Researcher: A tryptophan sits on a strand of this target, beside a helix studded with aspartates. The protein is a DUF7684 domain-containing protein from Pseudomonadota, and its partner is a 94-residue minibinder.

Target sequence: MRYAHICLLNVFMKIEYLNIKPNAENLSVLSSEPFRAIVVVEEPVSPEWRHNLSRSLVKAGCLYMMAWGIEASSWDDSVDHANLEAFSYGDIPKEKCVMTTWHDNEPLEAVFTYSKRLAHHPVLDLEKTVIVHIASTSKESDYLSMYIDI

Starting binder: MKTEEEKKKIEEKLGGNKLYQKYLMAKLKLKEKKKKGETISKEEADKFLEIADELEEVVEVFSEGEEYGTKKFALAQHMLHNAYVIKELIEELK

Folding the sequences together gives this model.
């Protein structure tokens, strides 16, 4: 009973990591459920590539996006525009609105805390969080450990 | 202190999602002005401040009695943050 209880609790806490190289071709983000995205930007990318990834995130079911790193405010803009574009700049249904934040002058740990504590969607329970790491080098173990330990 | 009817009207603004889209558009417009190095007129600033004030009013009603960690508290904090962002952007553009 105690072992099985522990296993079931871990299944309900989902944190994933996706490393995407800057300006990589063939962006396809897939998710079986709505999710939070923590977009960690370590390298500059073209505006067109940023917008294409933002569209992919929204299409895949991202409903909360937190941007940190290089041009974080522009990533916030790109996801907001992708959300508006999906509805032809008309009314966005409340269950499809994407909440966005950007985080300047904070350590990444603060963004992870925000994700765990404050990044609730007004309509849907978001059980899955994806760290979308835009960098030439993977930091999967470090970032997953940091998120889990907060 | 607001009446129960006034509280219901304010809560209905959130249910319609129009306030969200309103402050989203305001934020995007102000950030675009900043990127272009533009300034803001008093008339424009007053219009955007009205949106920030509406957010703060809704936050007061929406967060009344809410505990940390609830969806309502989290939404209220997100809206309050955006009200401050709008006000900060206006000051930067003056």
């Amino acid at each position: 009973m105690r072992y099985a209880h522990i296993c079931l609790l871990n299944v309900f806490m989902k944190i994933e990591y996706l490393n995407i190289k800057p300006n990589a071709e063939n962006l396809s983000v897939l998710s079986s459920e709505p999710f939070r995205a923590i977009v960690v930007v370590e390298e500059p990318v073209s505006p067109e590539w940023r917008h294409n990834l933002s569209r992919s995130l929204v299409k895949a079911g991202c409903l909360y996006m937190m941007a940190w790193g290089i041009e974080a405010s522009s990533w916030d803009d790109s996801v907001d525009h992708a959300n508006l574009e999906a509805f032809s700049y008309g009314d966005i249904p409340k269950e499809k609105c994407v909440m966005t934040t950007w985080h300047d002058n904070e350590p990444l740990e603060a963004v992870f805390t925000y994700s765990k504590r404050l990044a609730h969607h007004p309509v849907l329970d978001l059980e899955k969080t994806v760290i979308v790491h835009i960098a030439s080098t993977s930091k999967e173990s470090d970032y997953l450990s940091m998120y889990i330990d907060i | 202190m607001k009446t129960e009817e006034e509280k219901k009207k304010i809560e209905e603004k959130l249910g319609g999602n129009k306030l969200y889209q309103k402050y989203l558009m305001a934020k995007l417009k102000l950030k675009e002005k900043k990127k272009k190095g533009e300034t803001i007129s008093k008339e424009e600033a007053d219009k955007f401040l009205e949106i920030a004030d509406e957010l703060e009013e809704v936050v007061e009603v929406f967060s009344e009695g809410e505990e940390y960690g609830t969806k309502k508290f989290a939404l209220a904090q997100h809206m309050l943050h955006n009200a401050y962002v709008i006000k900060e952007l206006i000051e930067e553009l003056k």

How do they meet?

Modeller: All structures and binding effects here are computed, not measured, and could be mistaken. The binder's helix 2 runs along the target's Asp76, Asp77, Asp80 and Leu84 and reaches the loop around Ile92. Helix 4 covers the target's Met99, that tryptophan, Trp102, and the stretch from Leu118 to Pro122. Every swap is in the binder, and the start is our first working design.

Researcher: With G15L/Y68W, would the binder hold on more firmly?

Modeller: Yes, more firmly in the prediction, so this becomes the working design. In helix 1, Gly15 grazes the target's Lys94, whereas Leu15 grazes Pro122. Loop residue 68 loses its light touch on Arg117. The binder's Lys71 gains a hydrogen bond to the His121 backbone, and its Phe73 meets Leu118. The benefit may be indirect, and neither swap can claim it alone.

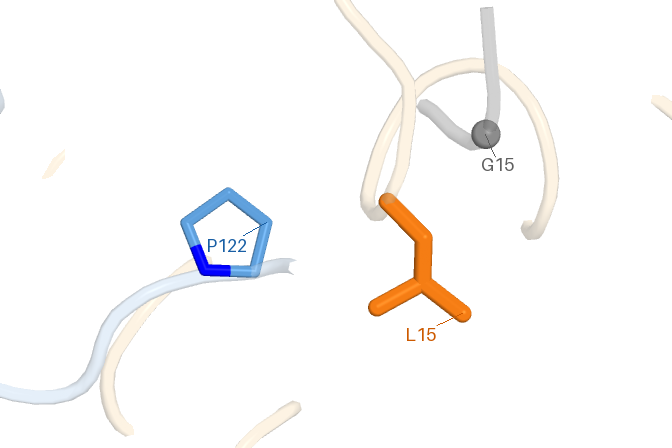
G15L near the target's Pro122, with the old binder laid onto the new pose, the old side chain gray, the new orange and target residues blue. These views use one predicted model apiece and draw its polar contacts as dashes; the text follows the consensus of the predictions, so the two can differ.

Researcher: Would L15G/A26L be preferred over the working design?

Modeller: No, the working design is predicted to bind better. Gly15 leaves Pro122, and those new Lys71 and Phe73 contacts disappear. Position 26, in helix 2, makes no lasting contact either way. That suggests Leu15 helps, though Leu26 could be doing harm.

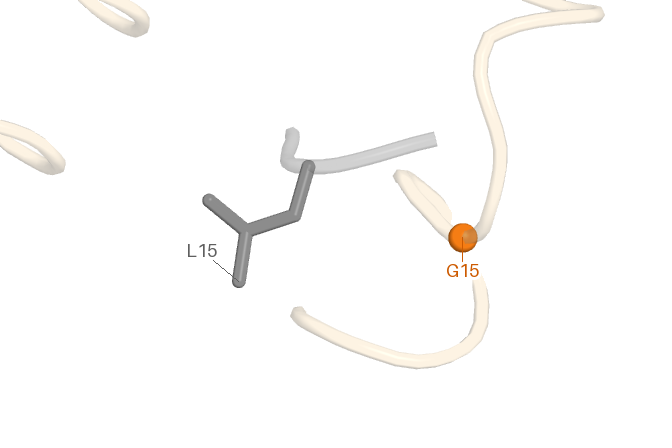
L15G, with the old binder laid onto the new pose and no target residue close enough to draw.

Researcher: Does K31Q/L75M increase binding, decrease it or leave it unchanged?

Modeller: Predicted binding decreases. In helix 2, Lys31 forms salt bridges with the target's Asp76 and Asp77, bonds to Ser73 and leans on Trp102. Neutral Gln31 manages only a hydrogen bond to Asp77. In helix 4, Met75 meets Pro122 as leucine does, so the lost charge is the likelier cause.

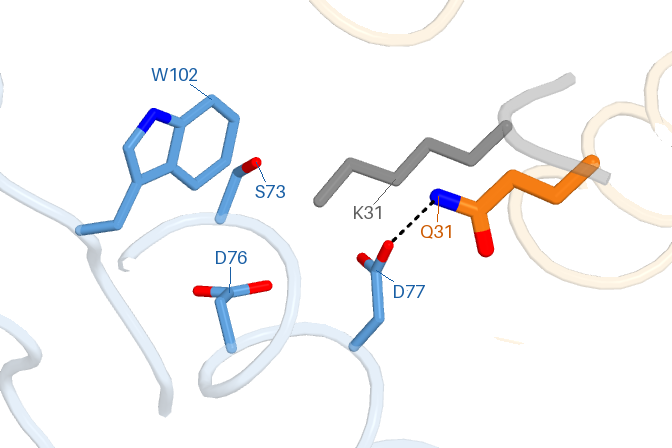
K31Q with the target's Ser73, Asp76, Asp77 and Trp102.

Researcher: Would Q21N/L75N give a firmer hold?

Modeller: No, the modelled hold is less firm. Gln21, in helix 2, hydrogen-bonds to the target's backbone at Gly90 and Ile92. The shorter Asn21 keeps Gly90 but trades Ile92 for Asp91. Asn75 still touches Pro122, but sets a polar amide against a nonpolar ring. Either could cost.

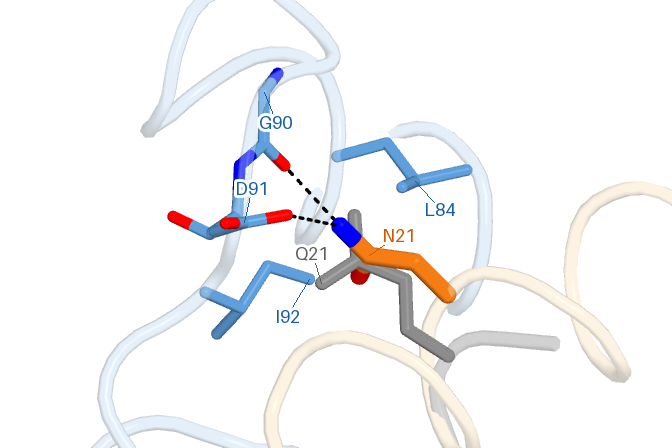
Q21N with the target's Leu84, Gly90, Asp91 and Ile92.

Researcher: Is L75F/V85A preferable for engaging the target?

Modeller: No, the prediction favors the working design. Phe75 adds the target's Met99 to its Pro122 contact, but farther along helix 4, Ala85 hardly reaches Trp102, where valine rests against it. Lost nonpolar contact there, or extra bulk at 75, could explain the decline.

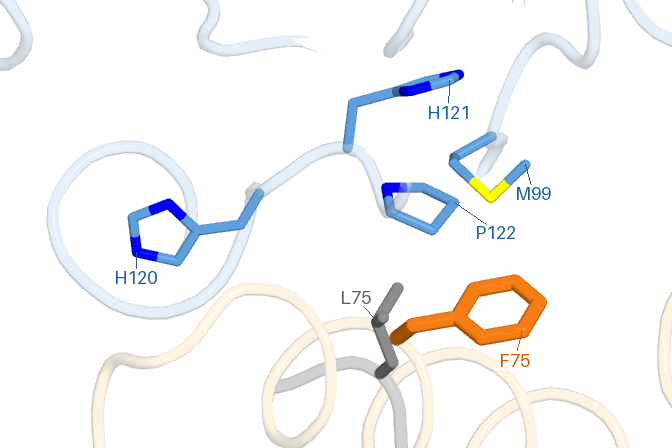
L75F with the target's Met99, His120, His121 and Pro122.

Researcher: How would you classify L28K/H78I?

Modeller: As a large predicted decrease, with no reliable placement of the binder. In the working design, Leu28 of helix 2 lies against the target's Asp77, Asp80 and His81. His78 of helix 4 touches Met99 and bonds to the Thr100 backbone, which isoleucine's side chain cannot do. Lysine might seem suited to those aspartates, but its effect cannot be separated out.

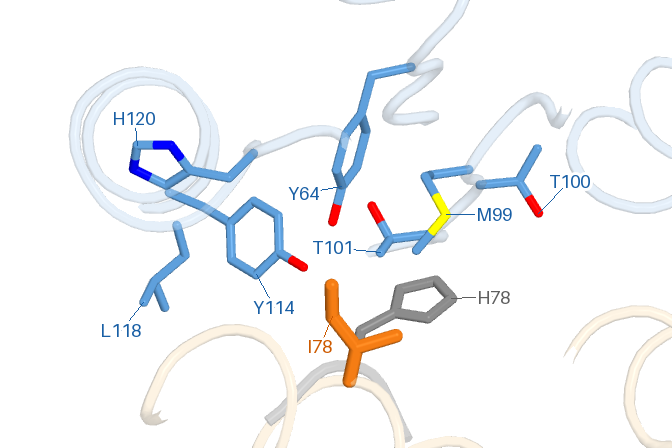
H78I, laid onto the earlier design's pose, with the target's Met99, Thr100, Tyr114 and Leu118.

Researcher: Would the binder grip more firmly with L28Q/K71N?

Modeller: No, far less firmly by the prediction, and its position is uncertain. Leu28 again turns polar. Lys71, in helix 4, stretches along the target's His120 and Pro122 and forms a salt bridge with Asp125; asparagine lacks both that reach and that charge. Either loss could be responsible.

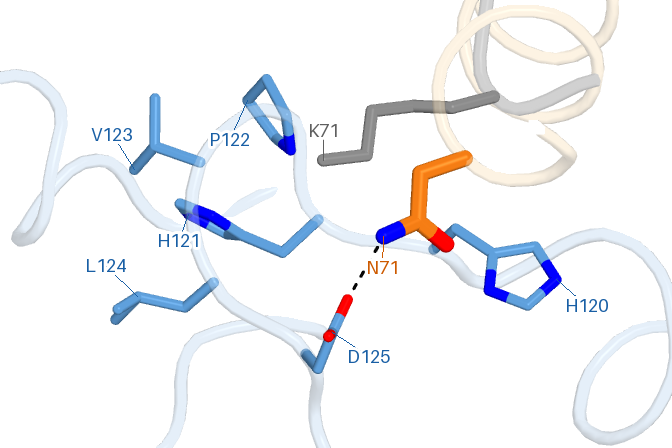
K71N with the target's loop from His120 to Asp125.

Researcher: Would K27E/A74L be chosen over the working design?

Modeller: No, the working design is expected to bind far better, and the variant has no trustworthy placement. Lys27, in helix 2, pairs with the target's Asp76 and Asp80, which should repel glutamate. Ala74, in helix 4, sits against Leu118 and His120, where leucine may be too large.

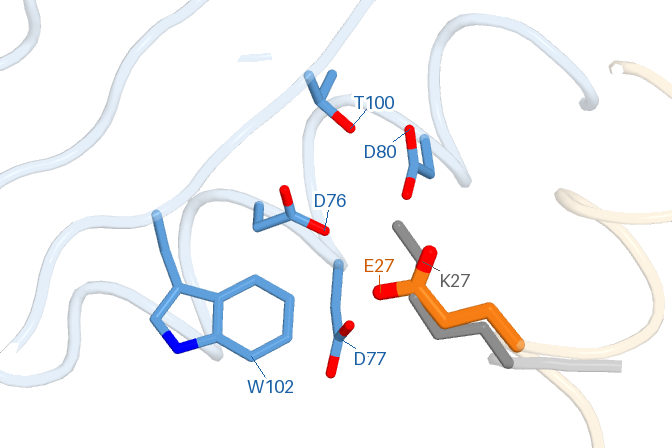
K27E with the target's Asp76, Asp77, Asp80, Thr100 and Trp102.

Researcher: Which way does L24K/I40L move binding?

Modeller: Predicted binding increases, and both swaps enter the working design. Leu24, in helix 2, lies against the target's Asp80 and Leu84. Lys24 forms a salt bridge with Asp80 and bonds to the Val98 backbone, while the binder's Tyr20 gives up its own bond there. Loop position 40 stays away from the target, so satisfying Asp80 is the plausible, though not isolated, explanation.

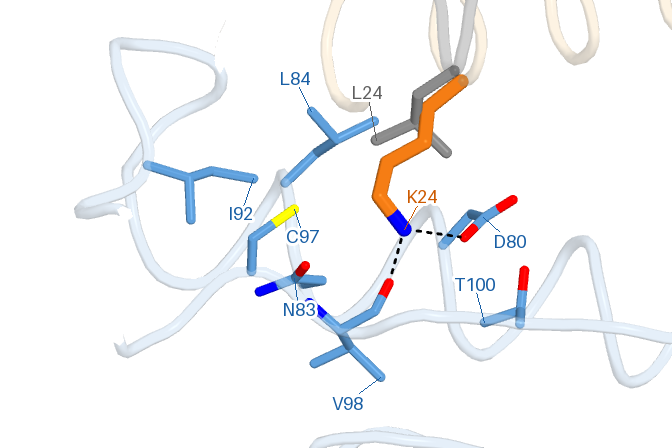
L24K with the target's Asp80, Asn83, Leu84 and Val98.

Researcher: Would A74V tighten the hold?

Modeller: No, the computed hold is about as firm as before, so Ala74 stays. Valine meets the same target residues, Leu118 and His120. There seems to be room for a little more bulk, but no reward.

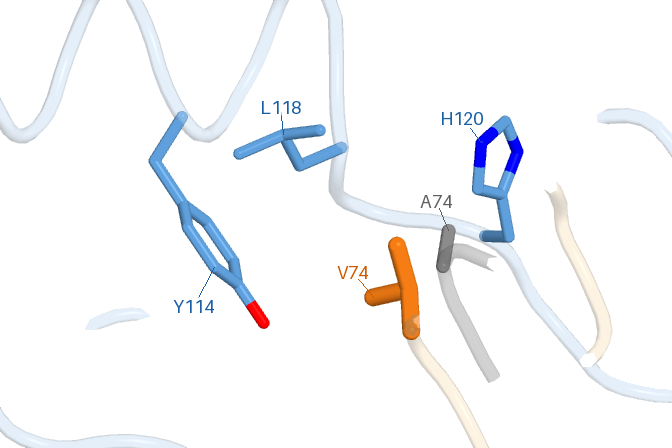
A74V with the target's Tyr114, Leu118 and His120.

Researcher: Would K24H/K31N be preferred?

Modeller: No, it is predicted to bind far worse, and cannot be placed with confidence. Lys24 pairs with the target's Asp80, and Lys31 with Asp77. Histidine is mostly neutral, asparagine is uncharged and both are shorter, so probably neither replaces a salt bridge.

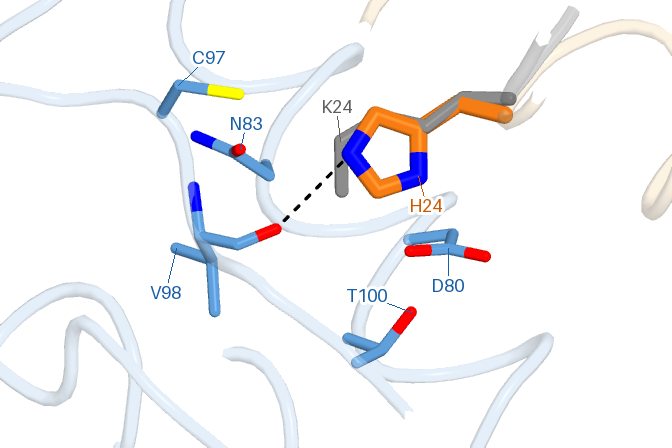
K24H with the target's Asp80, Asn83, Val98 and Thr100.

Researcher: What is the effect of Y20F/K24R?

Modeller: Predicted binding is essentially unchanged, so neither is kept. Arg24 preserves lysine's links to the target's Asp80 and Val98 and adds a hydrogen bond to Asn83. In helix 2, Phe20 stays on Met99 and trades Pro122 for Cys97. Both swaps conserve the chemistry, which may explain the tie.

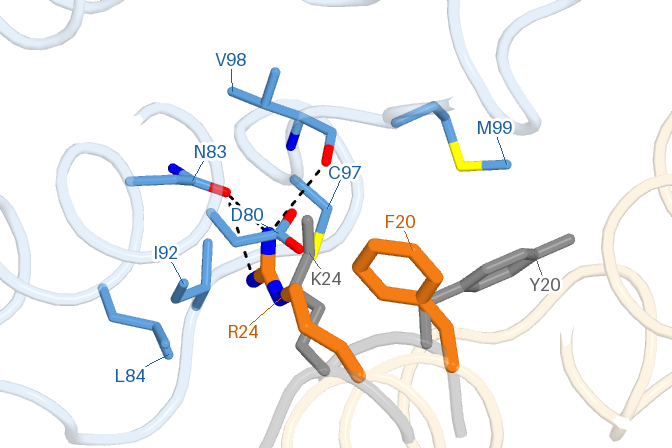
Y20F/K24R with the target's Asp80, Asn83, Cys97, Val98 and Met99.

Researcher: Would N17Y/K24R hold more firmly?

Modeller: No, much less firmly in the model. Arg24 bonds as it did before, so suspicion falls on position 17 in helix 2. Asn17 hydrogen-bonds to the target's Ile92 backbone and touches Lys94 and Cys97. Tyr17 lies against Asp91, Ile92 and Lys94 without that bond, and the binder's Gln21 loses its backbone bonds too. The ring probably disturbs the fit against this loop.

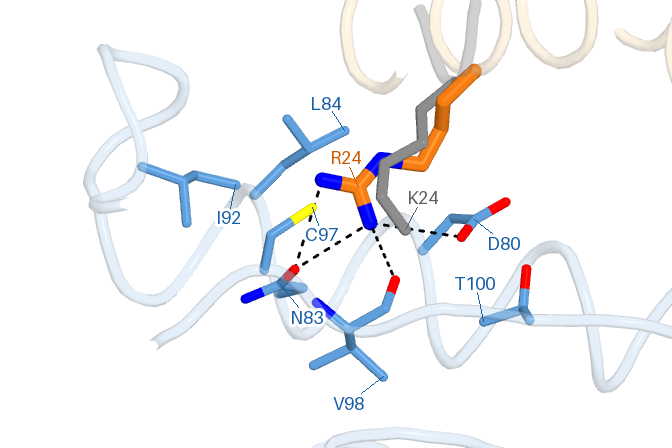
K24R with the target's Asp80, Asn83, Leu84 and Val98.

Researcher: Does Q21F/K71W engage the target better than the working design?

Modeller: No, its predicted binding is far weaker. Phe21 touches the target's Leu84, Tyr89 and Gly90 but cannot make glutamine's hydrogen bonds. Trp71 stays against His120 and Pro122 but loses lysine's bonds to that loop's backbone. The binder's His78 also releases Thr100. Aromatic contact apparently fails to repay these polar links.

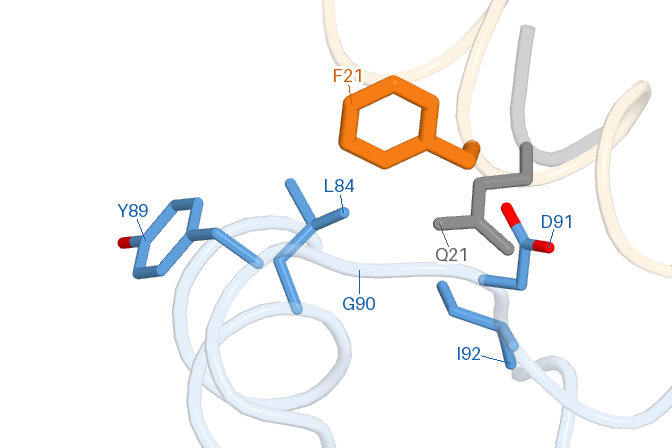
Q21F with the target's Leu84, Tyr89, Gly90, Asp91 and Ile92.

Researcher: Is binding increased, decreased or unchanged by G16Q/K24D?

Modeller: Sharply decreased, the prediction says. Asp24 puts a negative charge beside the target's Asp80, replacing the salt bridge and losing the Val98 bond. Repulsion is the likely cause, although Gln16 also drops the loop glycine's faint contact with Pro122 and may restrict the turn.

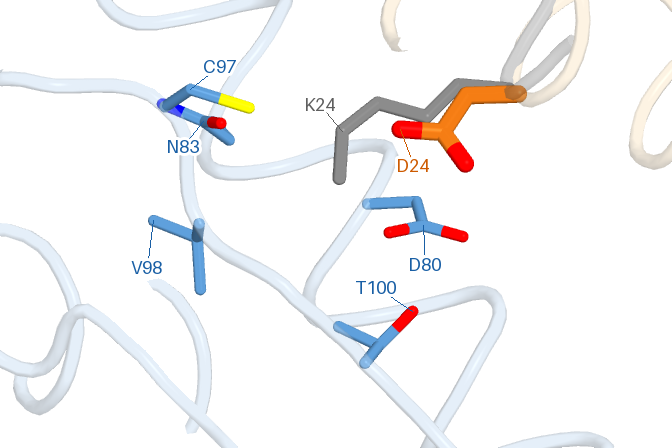
K24D with the target's Asp80, Asn83, Val98 and Thr100.

Researcher: Would N17S make the hold firmer?

Modeller: Yes, it is modelled as firmer, and Ser17 joins the working design. Like asparagine, it bonds to the target's Ile92 backbone and touches Lys94 and Cys97, so its own contacts do not explain the gain. The smaller side chain may let helix 2 settle better: the binder's Tyr20 now reaches Cys97, Lys24 reaches Leu84, and Lys27 pairs with Asp77.

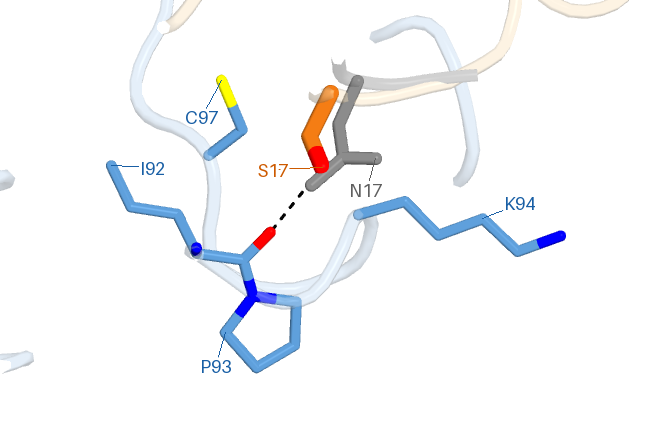
N17S with the target's Ile92, Pro93, Lys94 and Cys97.

Researcher: Would Y20R/T70L be preferred?

Modeller: No, neither it nor the working design is predicted to bind better, so nothing changes. Arg20 covers the target's Cys97, Met99 and Pro122 as tyrosine does, presumably with its long hydrocarbon stem. In a binder loop, Leu70 brushes Arg117, Leu118 and His120, where threonine has no steady contact, while Lys27 loses Asp77.

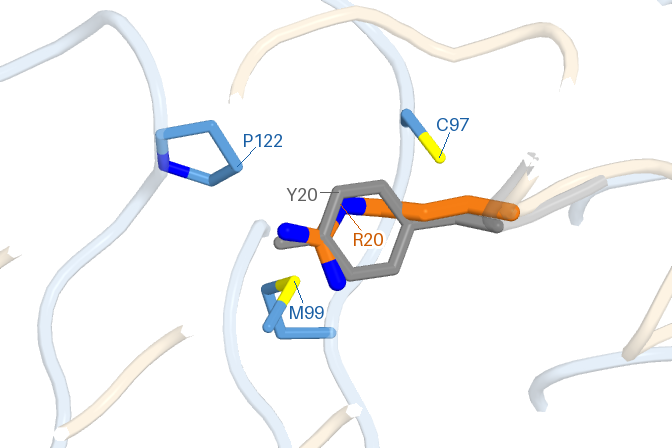
Y20R with the target's Cys97, Met99 and Pro122.

Researcher: Which design comes out best overall?

Modeller: The one carrying G15L/N17S/L24K/I40L/Y68W. It is predicted to bind far better than the start, with a confidently modelled interface.

Final binder: MKTEEEKKKIEEKLLGSKLYQKYKMAKLKLKEKKKKGETLSKEEADKFLEIADELEEVVEVFSEGEEWGTKKFALAQHMLHNAYVIKELIEELK

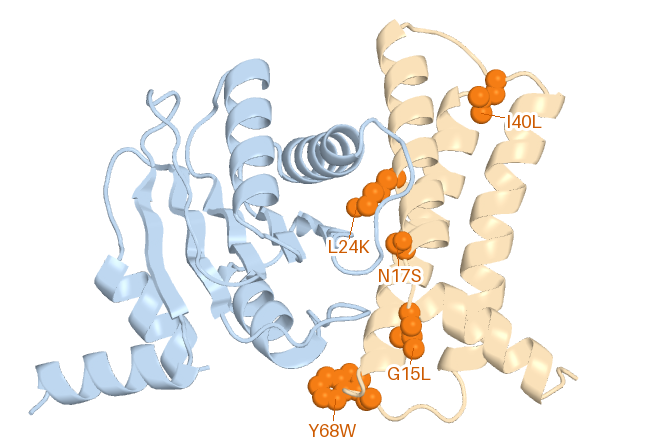
The whole final complex, with the target pale blue, the binder pale orange and side chains that differ from the start as orange spheres.

Researcher: What does this target want from a binder?

Modeller: The predictions favor positive charge at binder positions 24, 27 and 31, facing the target's Asp76, Asp77 and Asp80. Lysine serves at all three, and arginine appears acceptable at 24. The Ile92 loop favors backbone hydrogen bonds from a small serine at 17 and a glutamine at 21. Lys71 and His78 similarly bond to the backbone at Pro122 and Thr100.

Around these, the predictions favor nonpolar contact: Leu28 against the acidic helix, alanine or valine at 74 on Leu118, Leu75 on Pro122 and Val85 on Trp102, with Leu15 possibly helping indirectly. Position 20 seems to accept an aromatic ring or a long stem over Met99.

They disfavor acidic or short neutral replacements for those lysines, aromatic rings at 17, 21 or 71, and polar residues at 28. Those warnings all come from paired swaps, so blame on any single position remains an inference.